# Designing a minibinder against the ricin B-type lectin domain of pierisin

The target was the ricin B-type lectin domain of pierisin, from Pieris brassicae.

Target sequence: FRPIMDGDYNIFNLDLPNQVVDFSNQPDLLVHGHEFCDNENQTWHFTYNSTYHAYKIWSGRKSNLLLTWDSNATSKEMVVRAYTESRSKNQYWRIEQTGSKSYKLRNLENSNMILGLTNVSTSYGGLNLMVQDDSNGNSNLHSDWDIK

Starting binder sequence: MDIGEVRQLRALLQQAVESPDRKKYLERASRKAQEILDAVSGSDSALAVQLSKRLKHIVRVLIHSRNADNDQEALDVAQYAIKKVDEIIALLEQ

Predicted complex (target, then binder):
């Protein structure tokens, strides 16, 4: 099932107002939540892979970088970054439509791991974006998104 | 893994900070970081696994730096990478 046509979108959080997935454009390549300001940092290009039934999600700011669950991060292993393309499944996302304009993004490396936003600030003035097991009792993970 | 290899990586990054030909030294640093990563990846020890994770991130950052939009962005990457390399050196010295 392919709920999203290839193209350029913003990824809006449905629970935290005016928050989108944003490439921080900092040297550590962190991706975080940020107030919507409709710039290239907040634009993402979706391309579907029919073999995996999953999407690569390319940064609009740096078109060779992909939304990536950095499963090799030293703390908690939940960090999201924009990295150059590899063959790793952690750069593929299955999009599950949960309503007419509501989606979950599941990482192909582990389908229990969903993209979510917390209300915890980053060092760059955004909100912490993470991949986390959706069966955990984490009440602060806001994992419903509108892709438009 | 030889801590001297990591210190050589740091030296290349320091040259990237100081040199007007910054991208040249970032490119050499990227290759050196990959060499160290490859050497470490042959071991399953807990230390080797942690070092591999840190080096993978450094390599990904340095590969991206080849496409820096301006000199300041390249400088910021070099300085960030030194910080991450210094964390590795501190880990190896404990």

All structures and binding outcomes here were predicted by computer, and none was tested experimentally.

## Helix 3 and the target's Tyr83 and Thr84

The first step changed the binder's arginine 60 to aspartate and tyrosine 80 to phenylalanine. Arg60, in helix 3, lay against target Tyr83 and hydrogen-bonded to the backbone of target Thr84, while Tyr80, in helix 4, rested on target Pro27 and Asp28. Computed binding went down sharply. No reliable bound arrangement emerged, so neither the charge reversal nor the missing hydroxyl could be singled out.

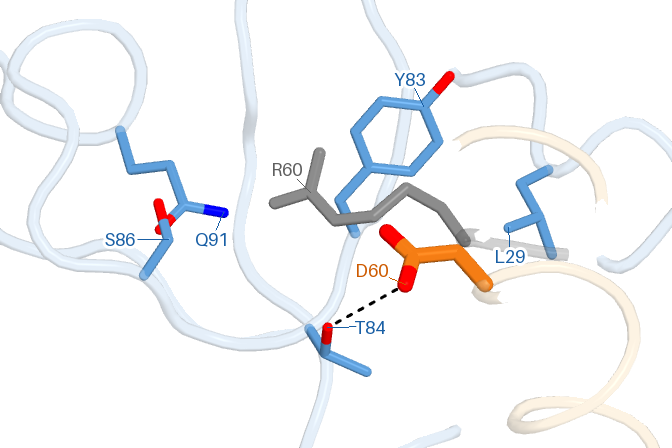
Arginine 60 to aspartate near target Tyr83 and Thr84, with the old side chain gray, the new one orange and target residues blue. Only one of the repeated predictions is pictured each time, with dashes for its possible hydrogen bonds; some don't hold up in repeat predictions, and the text doesn't count them.

Step 2 changed arginine 60 to lysine and alanine 68, a loop residue grazing target Lys62, to valine. The variant scored level with the starting design, which was retained. Lys60 still met target Tyr83 but made no hydrogen bond to Thr84, Val68 had no lasting contact, and binder Asp69 lost its salt bridge to target Lys62. Those bonds were apparently dispensable here.

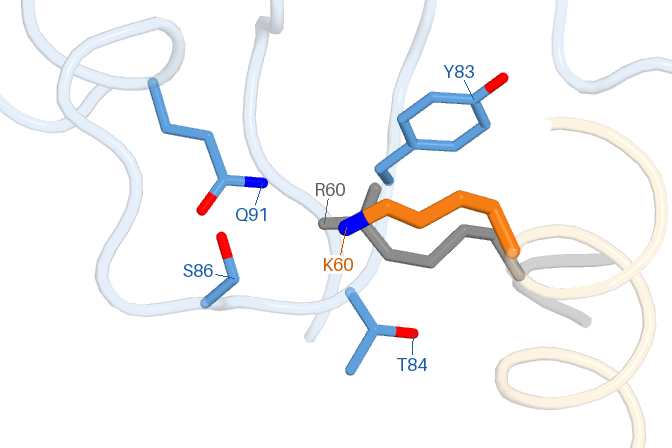
Arginine 60 to lysine beside target Tyr83 and Thr84.

Step 3 changed histidine 57 to asparagine and aspartate 69 to arginine. His57, in helix 3, touched target Asp28, Arg81 and Tyr83, hydrogen-bonding to the last, and Asp69 formed salt bridges with target Arg61 and Lys62. The pair was predicted to diminish binding greatly, and the placement became uncertain. An arginine facing two positive residues could have been repelled, although losing the histidine ring may also have mattered.

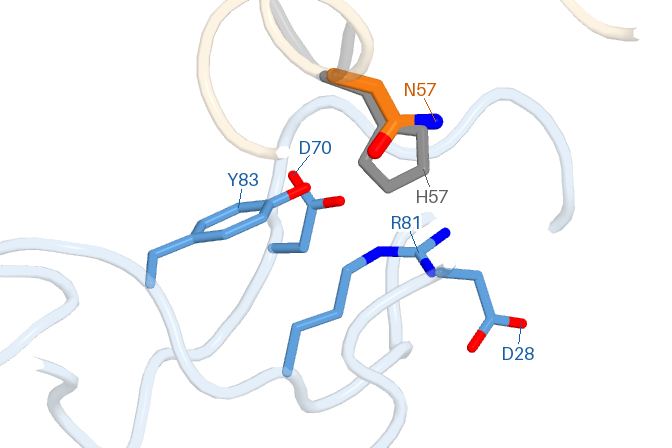
Histidine 57 to asparagine, overlaid on the earlier pose, near target Asp28, Arg81 and Tyr83.

In step 4, arginine 60 went to glutamine, and glutamate 73, a helix 4 residue salt-bridged to target Lys62, went to alanine. Computed binding went up, and this became the best design so far. Gln60 kept arginine's contacts and added a hydrogen bond to target Thr84, plausibly because an amide can both donate and accept. Ala73 made no stable contact, but binder Asp69 gained a hydrogen bond to target Asn25, and binder Val77 settled against target Pro27.

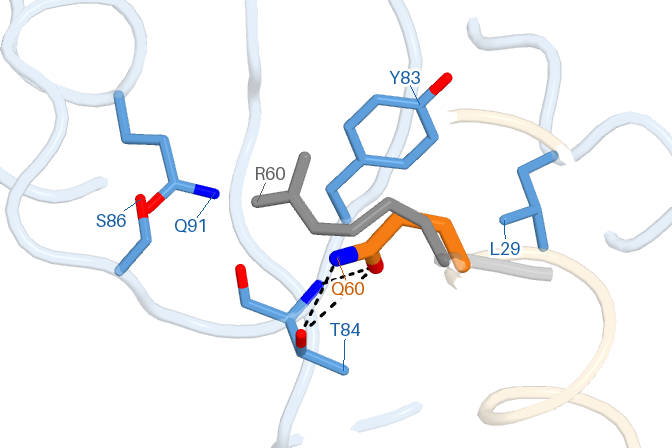
Arginine 60 to glutamine beside target Tyr83 and Thr84.

Step 5 changed glutamine 60 to serine and histidine 64, which lay on target Leu29 and Lys62, to serine. Predicted binding was essentially unchanged, and neither substitution was adopted. Ser60 retained only the contact with target Tyr83, while Ser64 also reached that ring and took over the bond to the Thr84 backbone, perhaps compensating.

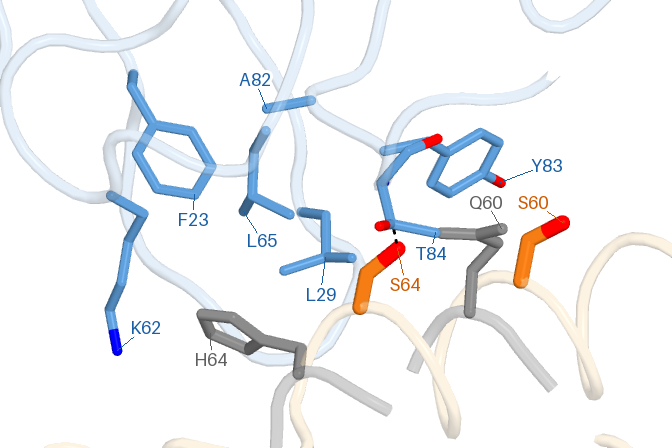
Histidine 64 and glutamine 60 to serine, near target Leu29, Tyr83 and Thr84.

## The surface around the target's Pro27 and Leu29

Step 6 changed lysine 56, a helix 3 residue without a regular partner, to arginine, and tyrosine 80 to asparagine. The variant scored far below the best design so far. It could not be placed reliably, possibly because a small amide could not cover target Pro27 as an aromatic ring did.

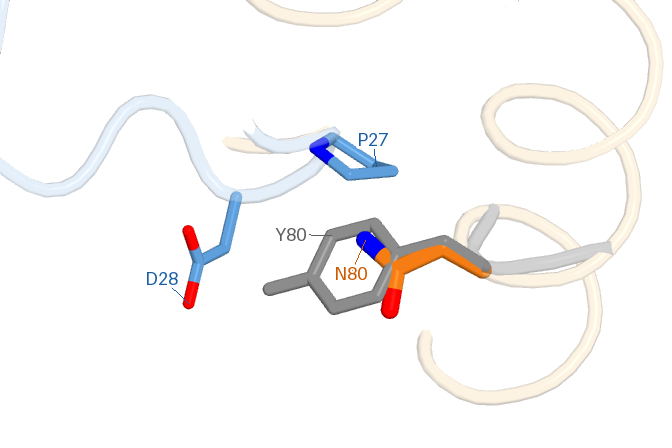
Tyrosine 80 to asparagine, overlaid on the earlier pose, beside target Pro27 and Asp28.

Step 7 changed lysine 56 to leucine and histidine 64, still against target Leu29 and Lys62, to asparagine. Together they were predicted to boost binding, and both were carried forward. Leu56 only brushed target Asn72, and Asn64 kept just the Leu29 contact, so the contacts did not explain the gain.

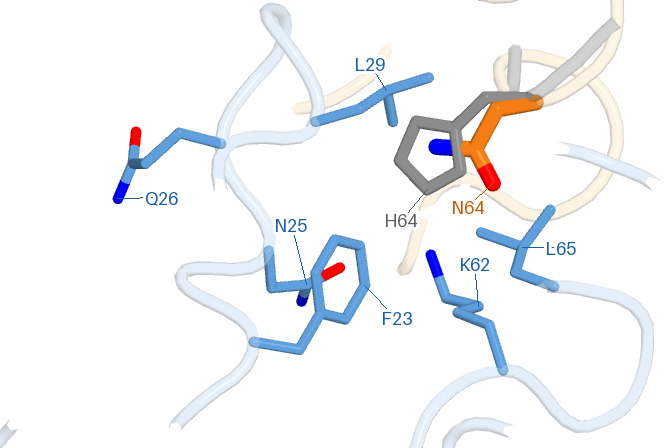
Histidine 64 to asparagine near target Leu29 and Lys62.

In step 8, arginine 54, in helix 3 with no sustained target contact, went to glutamine, and tyrosine 80 went to histidine. This was expected to hurt binding and was dropped. Gln54 found no partner, His80 still rested on target Pro27 and Asp28, and binder Gln50 met target Thr74. The smaller, more polar ring may have covered the proline less well.

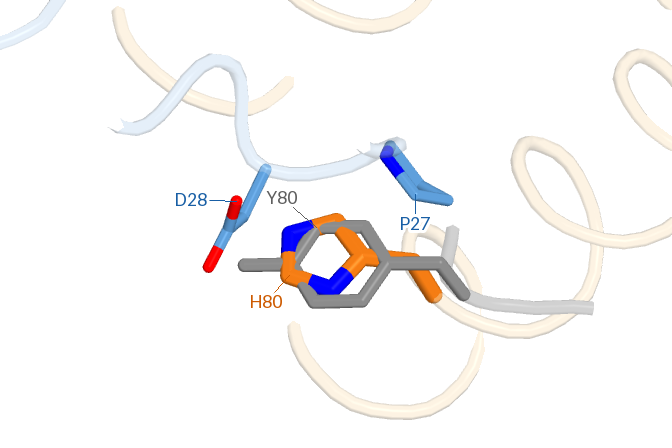
Tyrosine 80 to histidine against target Pro27 and Asp28.

Step 9 changed glutamine 60, the partner of target Thr84, to asparagine, and valine 61, which skimmed target Pro27 and Leu29, to glutamine. Computed binding fell steeply, leaving no trustworthy model of the complex. The shorter amide may have missed its partner, or glutamine may have suited the nonpolar patch poorly.

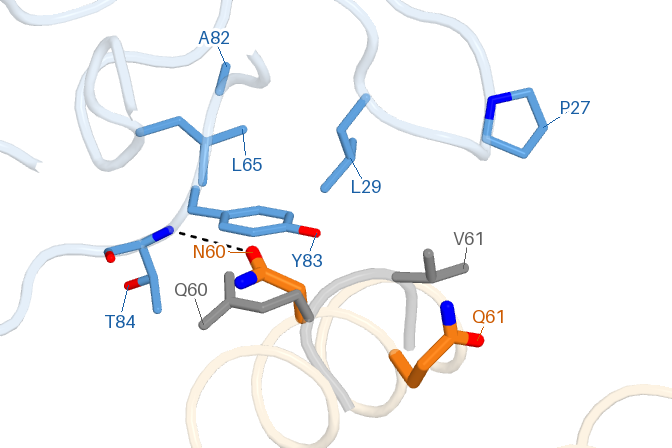
Glutamine 60 to asparagine and valine 61 to glutamine, near target Pro27, Leu29, Tyr83 and Thr84.

## The binder's loop and adjoining helices

Step 10 changed asparagine 67 to phenylalanine and aspartate 76 to threonine. Asn67, in helix 3, lay against target Lys62 and made a backbone hydrogen bond to it, while Asp76, in helix 4, grazed target Pro27. The result scored far below the best design so far. Thr76 sat more firmly on the proline, but Phe67 only brushed target Lys62 and Asn64. Its bulky ring may have disturbed the backbone bond, which disappeared.

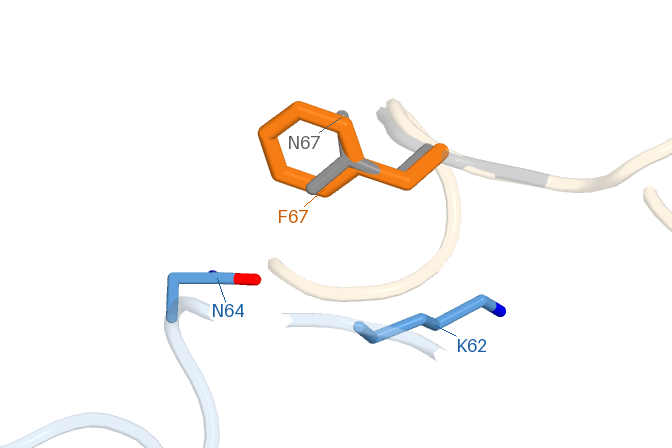
Asparagine 67 to phenylalanine near target Lys62 and Asn64.

Step 11 changed the noncontacting arginine 54 to lysine and aspartate 69, then bonded to target Asn25 and Arg61, to glutamine. A large drop in binding was predicted. Lys54 made no stable contact. Gln69 lost target Asn25 and replaced the Arg61 salt bridge with a hydrogen bond, while binder Asn67 lost its backbone bond. The loop probably depended on aspartate's charge and short reach.

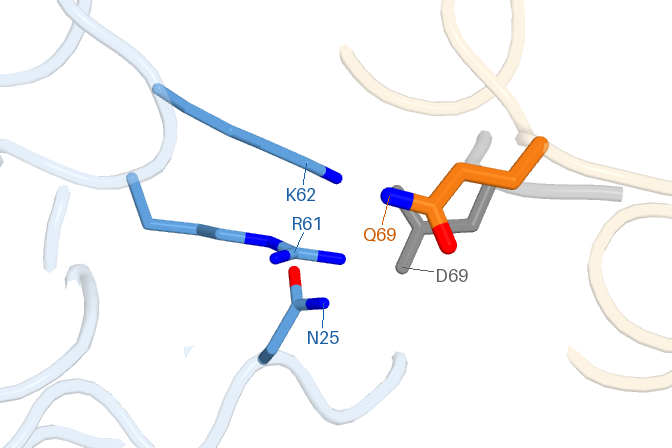
Aspartate 69 to glutamine near target Asn25, Arg61 and Lys62.

Step 12 changed glutamine 60 to serine and valine 61, at the edge of target Pro27 and Leu29, to isoleucine. These were expected to hurt binding badly. Ser60 kept the bond to the target's Thr84 backbone and Ile61 pressed on Leu29, but contacts shifted elsewhere, and binder Asp69 lost target Asn25. Because Ser60 had been tolerated alongside Ser64, either the larger isoleucine or the absence of that second serine may have been responsible.

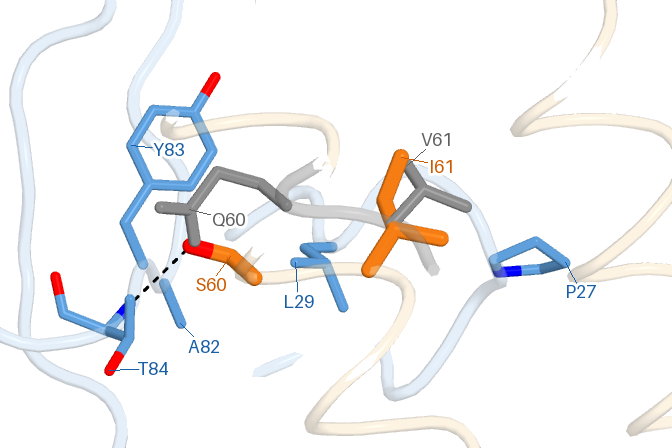
Glutamine 60 to serine and valine 61 to isoleucine, near target Leu29, Tyr83 and Thr84.

## The target's Asn72 loop and the wider interface

Step 13 changed lysine 53, in helix 3 against target Asn72, to glutamate, and valine 77, on target Pro27, to isoleucine. The variant scored above the best design so far and replaced it. Glu53 kept its contact and added hydrogen bonds to target Thr74 and the backbones of Ala73 and Thr74, while Ile77 stayed on the proline. A carboxylate suits backbone NH groups and a threonine hydroxyl, though the larger nonpolar side chain may also have contributed.

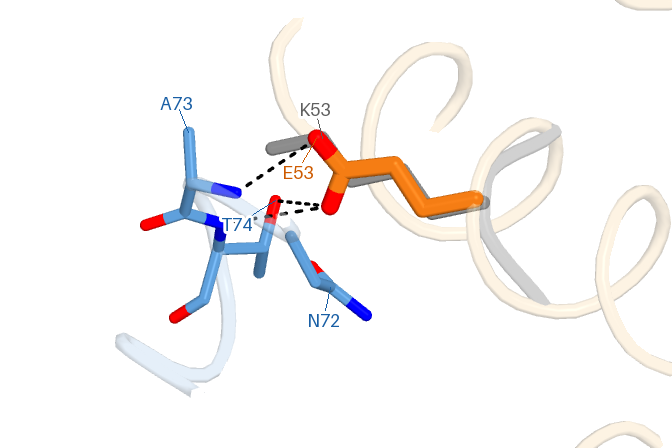
Lysine 53 to glutamate beside target Asn72, Ala73 and Thr74.

In step 14, glutamine 50, in helix 3 against target Thr74, went to phenylalanine, and tyrosine 80 went to arginine. Computed binding went far down, with no dependable placement. Flexible, charged arginine may have been a poor replacement for the ring on target Pro27, but its effect was not isolated.

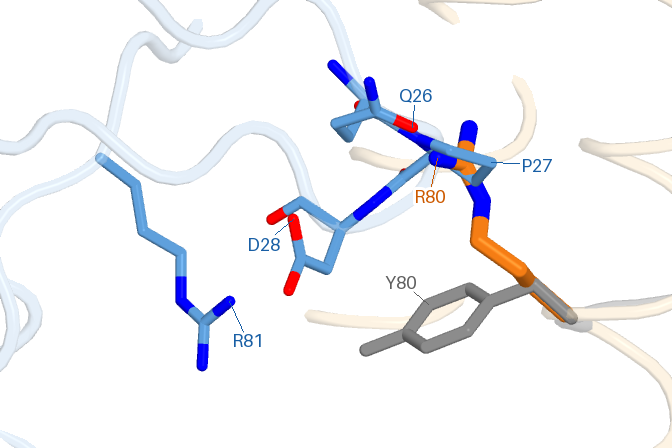
Tyrosine 80 to arginine, overlaid on the earlier pose, near target Pro27 and Asp28.

Step 15 changed glutamate 53 to methionine and glutamine 60 to alanine, at the residues bonded to the target's Ala73–Thr74 segment and Thr84, respectively. They were predicted to diminish binding severely. Met53 touched target Ser71 and Asn72, and Ala60 touched Tyr83, but neither made hydrogen bonds. Extra packing elsewhere seemingly could not replace both polar attachments.

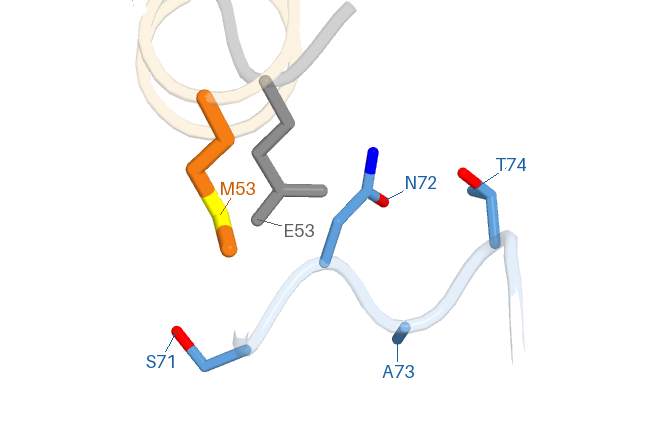
Glutamate 53 to methionine near target Ser71, Asn72 and Thr74.

Step 16 changed aspartate 69, the partner of target Asn25 and Arg61, to glutamate, and tyrosine 80 to arginine. The variant scored far lower, and its position was unresolved. Arg80 was a shared suspect with step 14, so the cost of lengthening the acid remained unknown.

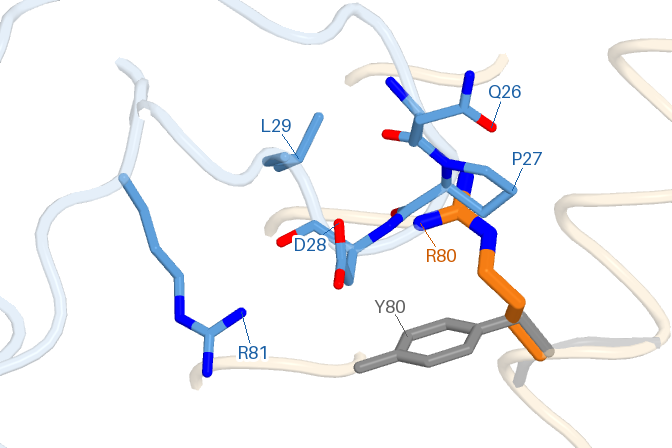
Tyrosine 80 to arginine, overlaid on the earlier pose, beside target Pro27, Asp28 and Arg81.

Step 17 changed histidine 57 to lysine and glutamine 60 to phenylalanine, both at residues contacting target Tyr83. Computed binding went down, and the pair was discarded. The binder had moved: Lys57 formed a salt bridge with target Glu77, and Phe60 lay among target residues including Met130, Val131 and Leu141. Losing the original hydrogen bonds may have let this more nonpolar site compete.

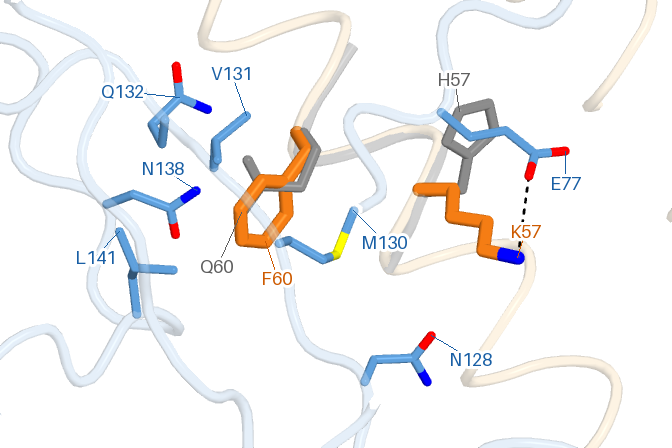
Glutamine 60 to phenylalanine and histidine 57 to lysine, with the old binder overlaid on the new pose, near target Glu77, Met130 and Leu141.

Step 18 changed glutamate 53, bonded to target Ala73 and Thr74, to aspartate, and aspartate 69, bonded to target Asn25 and Arg61, to leucine. This was expected to hurt binding greatly. Asp53 touched only target Asn72, probably being too short for the hydrogen bonds. Uncharged Leu69 merely grazed target Asn25, and binder Asn67 again lost its backbone bond.

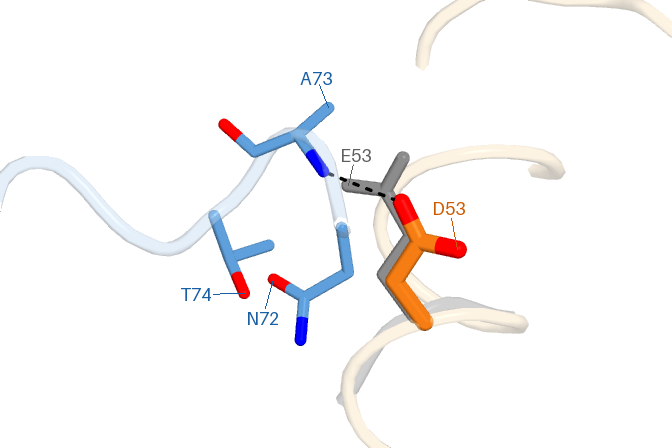
Glutamate 53 to aspartate beside target Asn72, Ala73 and Thr74.

## The complete interface

The best design overall came from step 13 and carried Glu53, Leu56, Gln60, Asn64, Ala73 and Ile77. It scored far above the start, with a confidently predicted interface.

Final binder sequence: MDIGEVRQLRALLQQAVESPDRKKYLERASRKAQEILDAVSGSDSALAVQLSERLLHIVQVLINSRNADNDQAALDIAQYAIKKVDEIIALLEQ

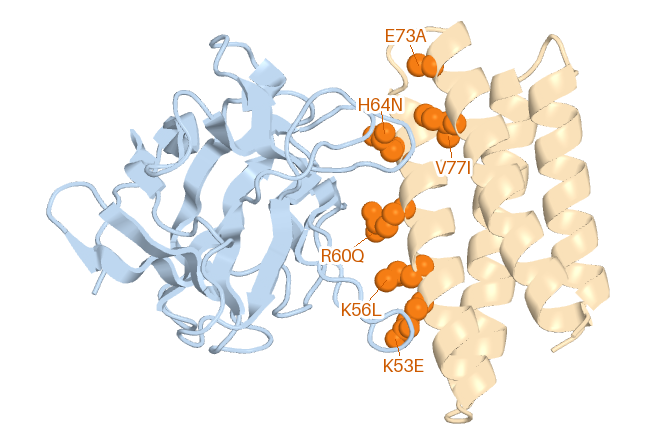
The final complex, with the target pale blue, the binder pale orange and side chains that differ from the start as orange spheres.

Because substitutions came in pairs, individual preferences remained inferences. Along helix 3, the predictions favored glutamate at 53 to reach target Ala73 and Thr74, histidine at 57 against target Asp28, Arg81 and Tyr83, and glutamine at 60 to bond with target Thr84. Binder Gln50 and Asn64 added packing on target Thr74 and Leu29, respectively.

Around the binder's loop, they favored asparagine at 67 beside target Lys62 and a short acid at 69 facing target Asn25 and Arg61. In helix 4, they favored isoleucine at 77 and tyrosine at 80 over target Pro27. They argued against shortening the acid at 53 or making it nonpolar, adding bulk at 61 or 67, removing the negative charge at 69, and replacing His57 or Tyr80.